The target is a DUF1840 domain-containing protein from Pseudomonadota.

Target sequence: MIYEFKSRATGSVIMTKPVAEWILKIVGKEPGATGIVTVEQMPAAVAALRKAIDEERATLAEEASGTAAGAPEESTGEDAYPVSLAQRAFPFIEMLEAAHKAGKDVTWGV

Starting minibinder sequence: NKEEKEKILEEFEDILFEFFEKIMDIFWYILEKFAKRRGLEKLAKKIFLKLYRKIQSIFLEFEEYIKKKILQ

Predicted structure:
Amino acid sequence: MIYEFKSRATGSVIMTKPVAEWILKIVGKEPGATGIVTVEQMPAAVAALRKAIDEERATLAEEASGTAAGAPEESTGEDAYPVSLAQRAFPFIEMLEAAHKAGKDVTWGV
Amino acid sequence: NKEEKEKILEEFEDILFEFFEKIMDIFWYILEKFAKRRGLEKLAKKIFLKLYRKIQSIFLEFEEYIKKKILQ
């Protein structure tokens, strides 16, 4: 299942199911076939996403500094390129900010 | 039959947009790594968003073409 987020303010944003569910959970929205982020909800949604991005960056910085010297290392020293929340959320944050400025809701499945 | 065609199309869409996401992952990595070295993060985000929109549009056009071929 693919999520297509739409707004009259800007072009759509398409996410695969795992990515969309991750982001909607952060925003406090139920995953599902249909839904809406109203104009009133957008400032809180953007703030939640930016807070989660900052928290993830802090966690990654702690891991990079080697604070857990006994951490499992069998997989960490290789091609572990974790896709950051900042990357996955960036187009959606831009959509929410544009939609909020234009006074238009963001929807999916409608 | 129609129900089987719709299931095949859904599986194709999942694979197609997983690939789209991997392509955008690569562009993000390149632009972010380069921008951090040069202090050009704002420009890099602008470029990424333009690429995202253009590449997404190409993938949507391709999906619509395949959808018409499968469902006709």

All structures here, and all verdicts on whether binding rises, falls or holds, are computed rather than measured.

Problem 1. In the binder's first helix, D25 rests against target V83 and Q87, hydrogen-bonds to Q87 and forms a salt bridge with R88. True or false: D25A weakens predicted binding.

Solution. False; predicted binding strengthens, and this mutant becomes the incumbent, the design on which further mutations are made. A25 gives up the polar bonds but still touches V83 and Q87, while binder E13, E21 and Y29 gain contacts with target I2, V19 and Q87, respectively. A small residue that favors helices may let the surfaces settle together better.

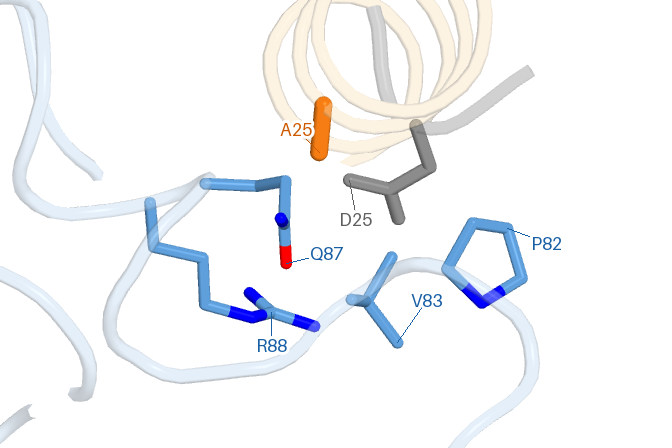
D25A beside target P82, V83, Q87 and R88, with the old side chain gray, the new one orange and target residues blue. Dashes in these pictures mark polar contacts in a single prediction; the text counts only contacts that most of the models share.

Problem 2. Binder E21, in the first helix, touches target M15, T16 and V19, hydrogen-bonds to the backbone and side chain of T16, and pairs with R88. After E21R, how well is the binder expected to bind?

Solution. Probably far less well, so E21 stays. The mutant cannot be placed reliably on the target. Arginine likely fails to accept the hydrogen bonds from T16 and brings a positive charge up against R88.

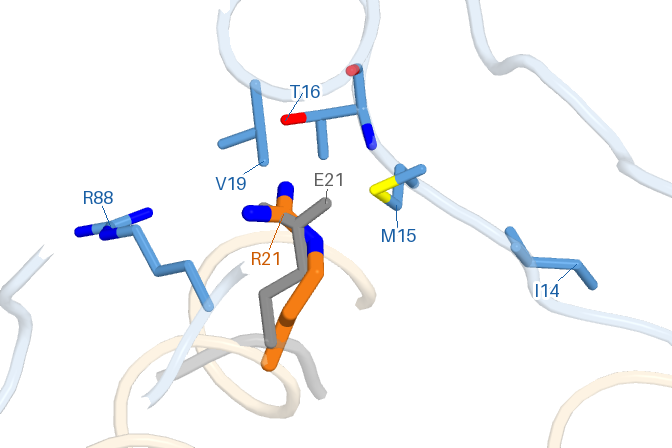
E21R, overlaid on the incumbent's pose, with target I14, M15, T16, V19 and R88.

Problem 3. In the binder's second helix, L49 lies against target F90 and E94. What does L49Q do to predicted affinity?

Solution. Nothing meaningful, and the incumbent stands. Q49 only grazes E94. Elsewhere, binder Y52 gains a hydrogen bond to the backbone of target I14, while binder R53 and Q56 lose bonds to target G11 and S12. These and other shifts may offset one another.

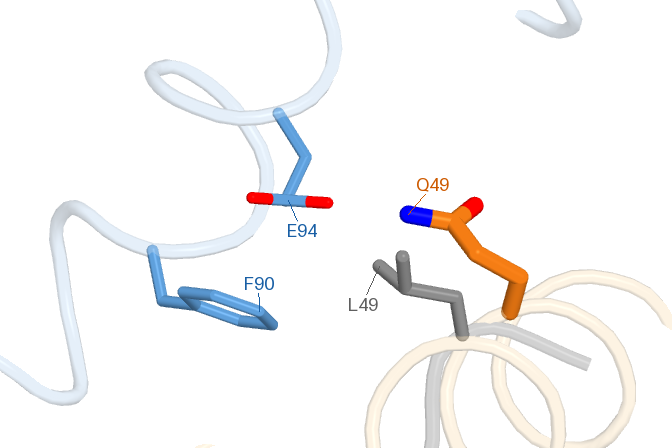
L49Q with target F90 and E94.

Problem 4. Binder Y52, in the second helix, sits against target P91. Does Y52P hurt predicted binding?

Solution. Yes, severely, and the mutant is dropped. No dependable bound arrangement emerges. Proline removes the aromatic ring and lacks the backbone NH that a helix uses for hydrogen bonding, so it probably disrupts both the contact and the helix supporting it.

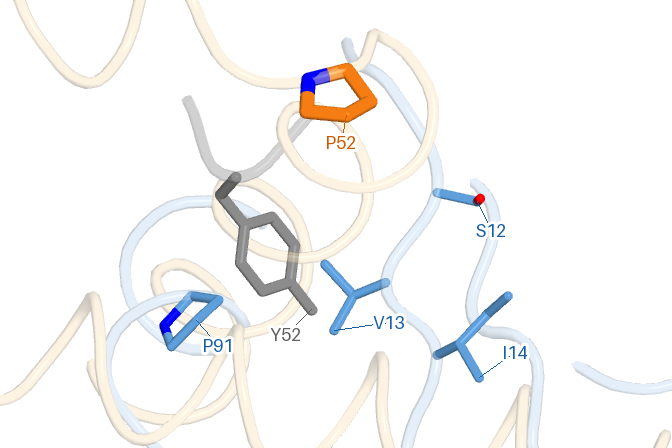
Y52P, overlaid on the incumbent's pose, with target S12, V13, I14 and P91.

Problem 5. Along the binder's first helix, F17 contacts target I2 and I14, and Y29 contacts target Q87. Does combining F17Y with Y29S reduce predicted affinity?

Solution. Yes, it does, and neither is kept. Both new residues retain the old partners, so the contacts do not explain the decline. A hydroxyl may be unwelcome beside the isoleucines, or serine may cover too little surface; this mutant cannot separate those possibilities.

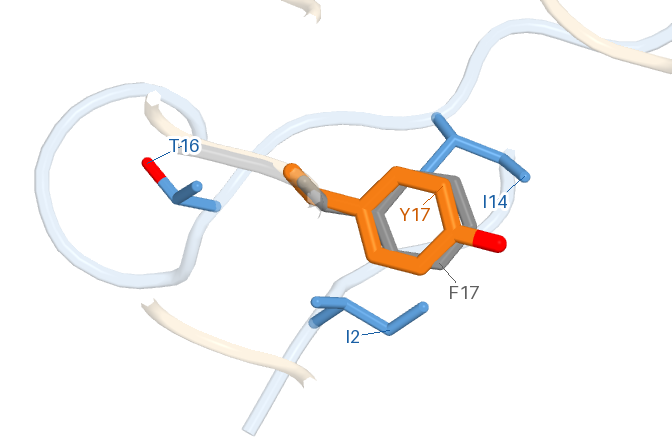
F17Y with target I2, I14 and T16.

Problem 6. Binder E13, in the first helix, touches target I2, and binder Y52 touches target P91. True or false: E13M with Y52W gives a weaker predicted binder.

Solution. True; it is predicted to be much weaker, and the incumbent holds. M13 has no lasting contact, while W52 still meets P91. Binder D14 and F17 gain some packing, but binder R53 and Q56 lose hydrogen bonds to the target's G11–S12 loop. The bulkier tryptophan may displace these neighbors, although E13M could also contribute.

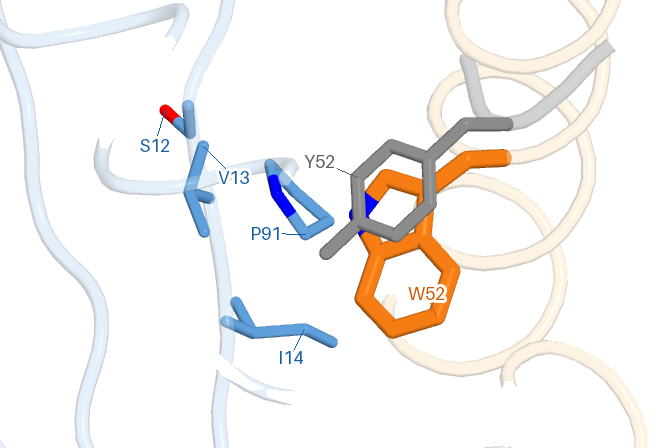
Y52W with target S12, V13, I14 and P91.

Problem 7. Binder Y29 leans on target Q87, while F34, farther along the same binder helix, has no stable target contact. After Y29N and F34I, how well is the binder expected to bind?

Solution. Probably less well, so both are discarded. N29 keeps the Q87 contact and adds a hydrogen bond to it, and I34 remains unengaged. Together with the mutant containing Y29S, this suggests that a large ring is useful at position 29, though neither replacement is tested alone.

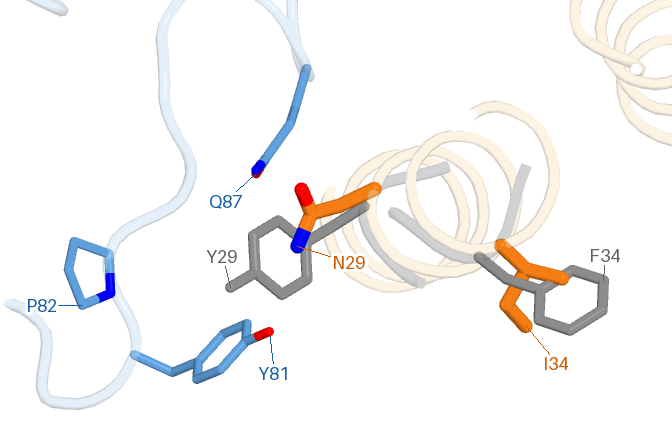
Y29N and F34I with target Y81, P82 and Q87.

Problem 8. Binder E21 reaches across target M15, T16 and V19 while bonding to T16 and R88. What does E21D do to predicted affinity?

Solution. It lowers it, and glutamate remains. D21 preserves the R88 salt bridge and the bond to the T16 side chain, but loses the backbone bond and the packing. Binder Y29 also parts from target Q87. Negative charge alone seems insufficient: glutamate's extra methylene probably supplies the reach this site needs.

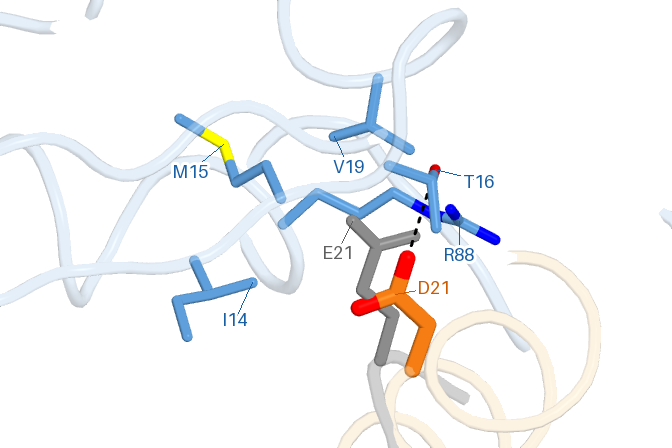
E21D with target I14, M15, T16, V19 and R88.

Problem 9. Binder I26, in the first helix, has no persistent target partner. Binder K45, in the second, touches target F90 and E94 and forms a salt bridge with the latter. Does I26T with K45M hurt predicted binding?

Solution. Yes, it hurts, and the incumbent is unchanged. T26 picks up target Y81, while M45 keeps F90 but loses E94. Methionine can mimic lysine's greasy stem but not its charge, so the missing salt bridge is a plausible cause. Threonine's poorer fit in helices is another.

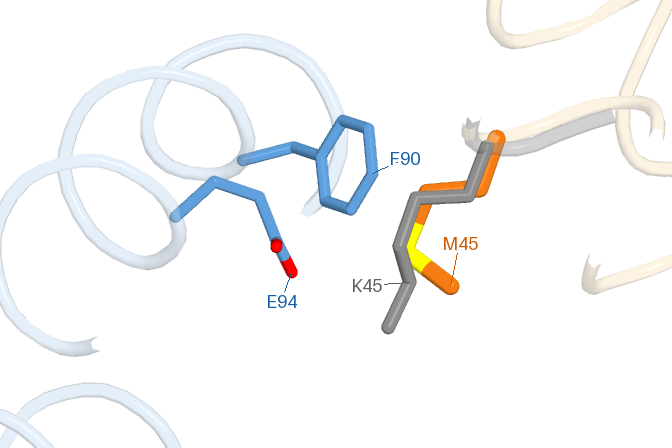
K45M with target F90 and E94.

Problem 10. Binder L60, in the second helix, meets I14 on a target strand. Does L60Q reduce predicted affinity?

Solution. No, it leaves it about as is, and L60 stays for now. Q60 also lies against I14, suggesting that this contact does not require a fully hydrophobic side chain.

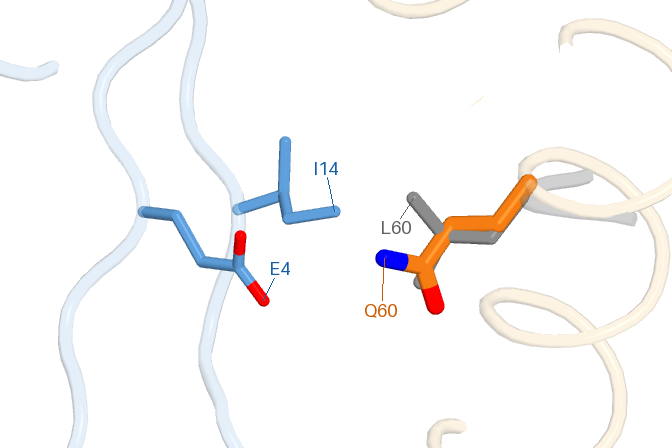
L60Q with target E4 and I14.

Problem 11. Binder Y52 touches target P91, and its neighbor R53 rests on target G11 and hydrogen-bonds to the backbone of G11 and S12. True or false: Y52W with R53A weakens predicted binding.

Solution. True, by a wide margin, and the mutant is rejected. Its position on the target is too uncertain to read contacts from. Alanine cannot make arginine's side-chain bonds, and tryptophan may crowd the site. Y52W now features in two steep predicted declines, which casts suspicion on it without isolating it.

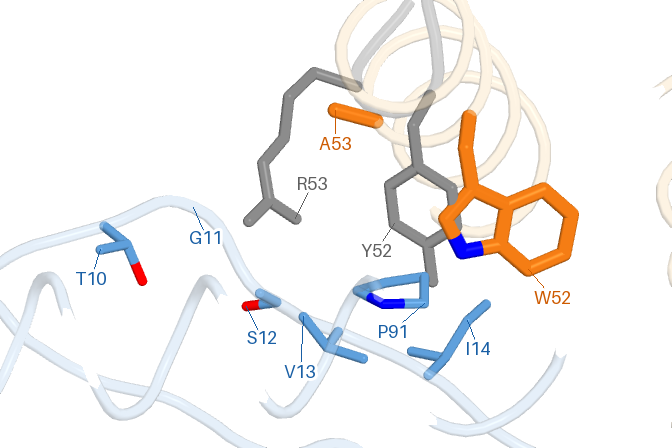
Y52W and R53A with target T10, G11, S12, V13, I14 and P91.

Problem 12. Binder R53 bonds to the target's G11–S12 backbone, and binder L60 touches target I14. After R53Y and L60K, how well is the binder expected to bind?

Solution. Probably better, and both join D25A in the new incumbent. Y53 lies against G11 without the hydrogen bonds. K60 keeps the I14 contact and adds a salt bridge to target E4. Lysine seems well suited, offering a hydrocarbon stem to I14 and a charged tip to E4, but the gain cannot be assigned to either mutation alone.

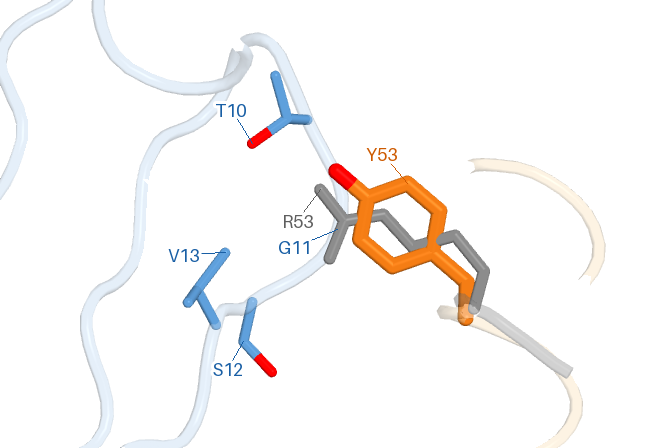
R53Y with target T10, G11, S12 and V13.

Problem 13. Binder E10, early in the first helix, just brushes target M1. What does E10D do to predicted affinity?

Solution. Very little; computed affinity holds steady, and the mutation is not adopted. The shorter D10 has no consistent target contact, so the glancing touch on M1 probably contributes little.

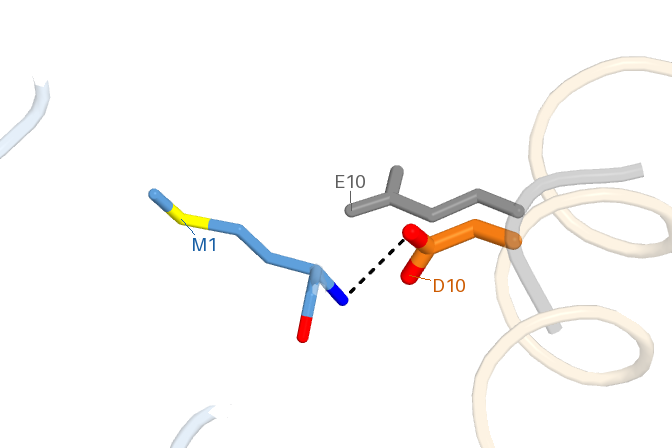
E10D with target M1.

Problem 14. In the incumbent, Y52 still rests on target P91. Does Y52F hurt predicted binding?

Solution. No, it is essentially unchanged, and tyrosine is retained. F52 contacts target P91 and V13, and binder E21 regains a salt bridge to target R88 that the present incumbent lacks. The hydroxyl appears dispensable, with a ring of this size probably doing the work.

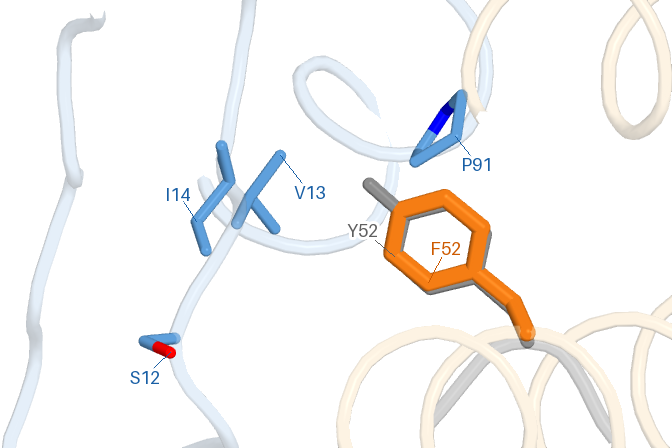
Y52F with target S12, V13, I14 and P91.

Problem 15. In the binder's second helix, F48 lies against target F90, while K69 makes no regular contact with the target. Does F48Y with K69L reduce predicted affinity?

Solution. Yes, it reduces it, so neither is carried forward. Y48 still meets F90, and L69 finds no partner. Despite some gains elsewhere, binder E21 loses target V19, and binder A25 and Y29 lose target Q87. The added hydroxyl may shift how the first helix sits, though an indirect effect of K69L remains possible.

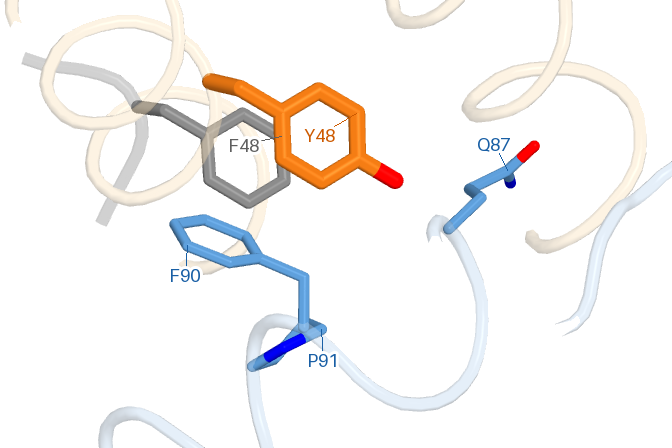
F48Y with target Q87, F90 and P91.

Problem 16. In the binder's first helix, K2 has no settled target contact, and D14 hydrogen-bonds to the backbone of target M1. True or false: K2R with D14T weakens predicted binding.

Solution. False; predicted binding barely shifts, and the incumbent stays. R2 is likewise unengaged, T14 keeps the M1 bond, and binder K22 gains a contact with target Y81. Threonine's hydroxyl apparently substitutes adequately for the carboxylate.

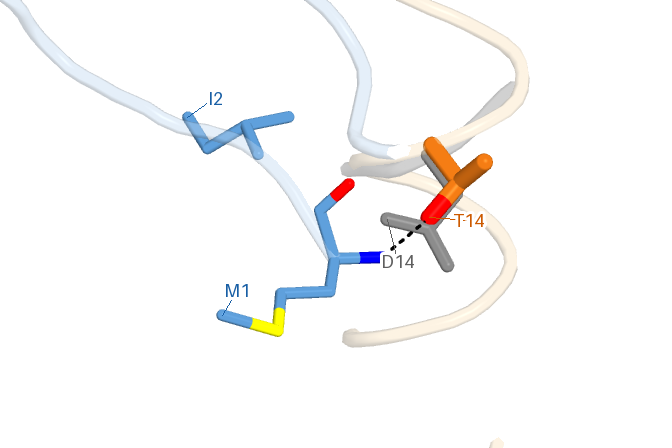
D14T with target M1 and I2.

Problem 17. Binder Q56, in the second helix, touches target I14 and hydrogen-bonds to the backbone of S12 and I14. After Q56P, how well is the binder expected to bind?

Solution. Probably far less well, so Q56 is kept. P56 still touches I14 but makes neither hydrogen bond, and binder K60 loses its contact with target I14. Glutamine's amide can both donate to and accept from exposed backbone. Proline removes that ability and may also bend the helix, and either could explain the drop.

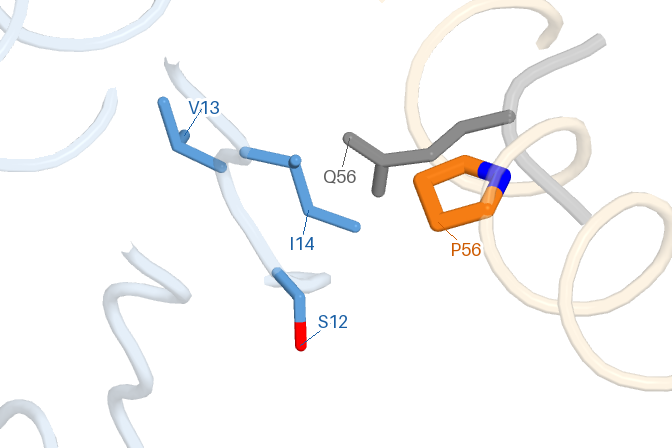
Q56P with target S12, V13 and I14.

Problem 18. Binder D14 bonds to the backbone of target M1. What does D14T on its own do to predicted affinity?

Solution. Nothing appreciable, and the incumbent remains. T14 preserves the bond, as it does alongside K2R, which suggests that this position has no need of a negative charge.

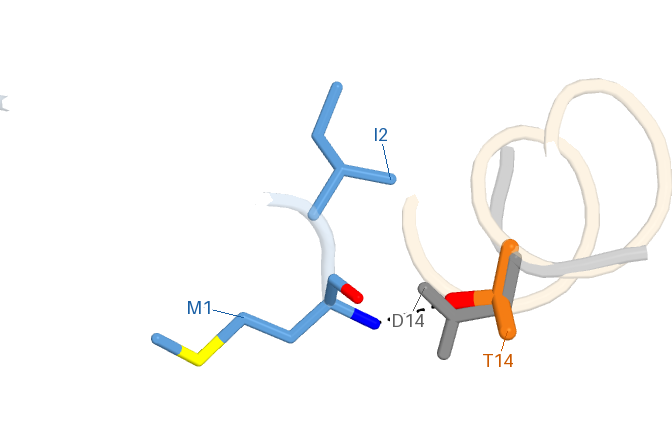
D14T as a single mutation, with target M1 and I2.

The best design overall is the mutant from Problem 12. It carries D25A, R53Y and L60K, has a confidently modelled interface, and is predicted to bind far better than the starting design.

Final sequence: NKEEKEKILEEFEDILFEFFEKIMAIFWYILEKFAKRRGLEKLAKKIFLKLYYKIQSIFKEFEEYIKKKILQ

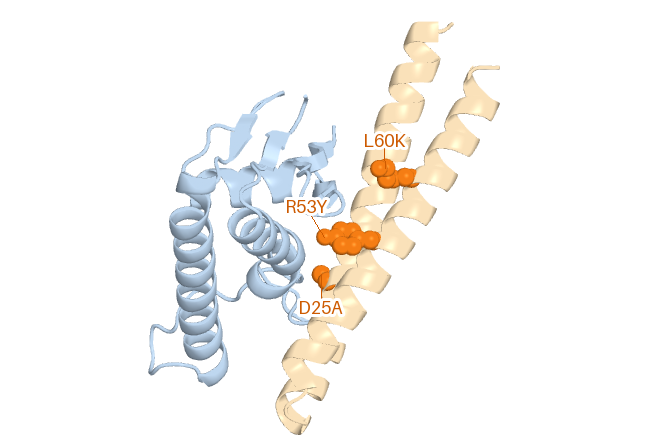
The final complex, with the target pale blue, the binder pale orange and the side chains that differ from the start as orange spheres.

For this target, the predictions favor a binder whose helices combine hydrogen bonds to exposed backbone with closely fitted packing. The clearest preference is glutamate at binder position 21, long enough to reach the backbone of target T16; shortening it or reversing its charge lowers predicted affinity. Binder Q56 supplies an amide for the backbone of target S12 and I14, and position 52 suits tyrosine or phenylalanine against target P91. At binder position 25, facing target Q87, alanine is favored over aspartate despite the loss of a salt bridge.

Paired mutations give more tentative support to binder F17 against target I2 and I14, binder Y29 against target Q87, binder F48 against target F90, and binder K45 beside target E94. Binder Y53 and K60 are favored together, meeting target G11 and E4, respectively. Binder positions 10, 14 and 49 tolerate the substitutions tried. The predictions argue against proline at binder positions 52 and 56 and, less conclusively, against tryptophan at 52, small polar residues at 29 and added hydroxyls on the rings at 17 and 48.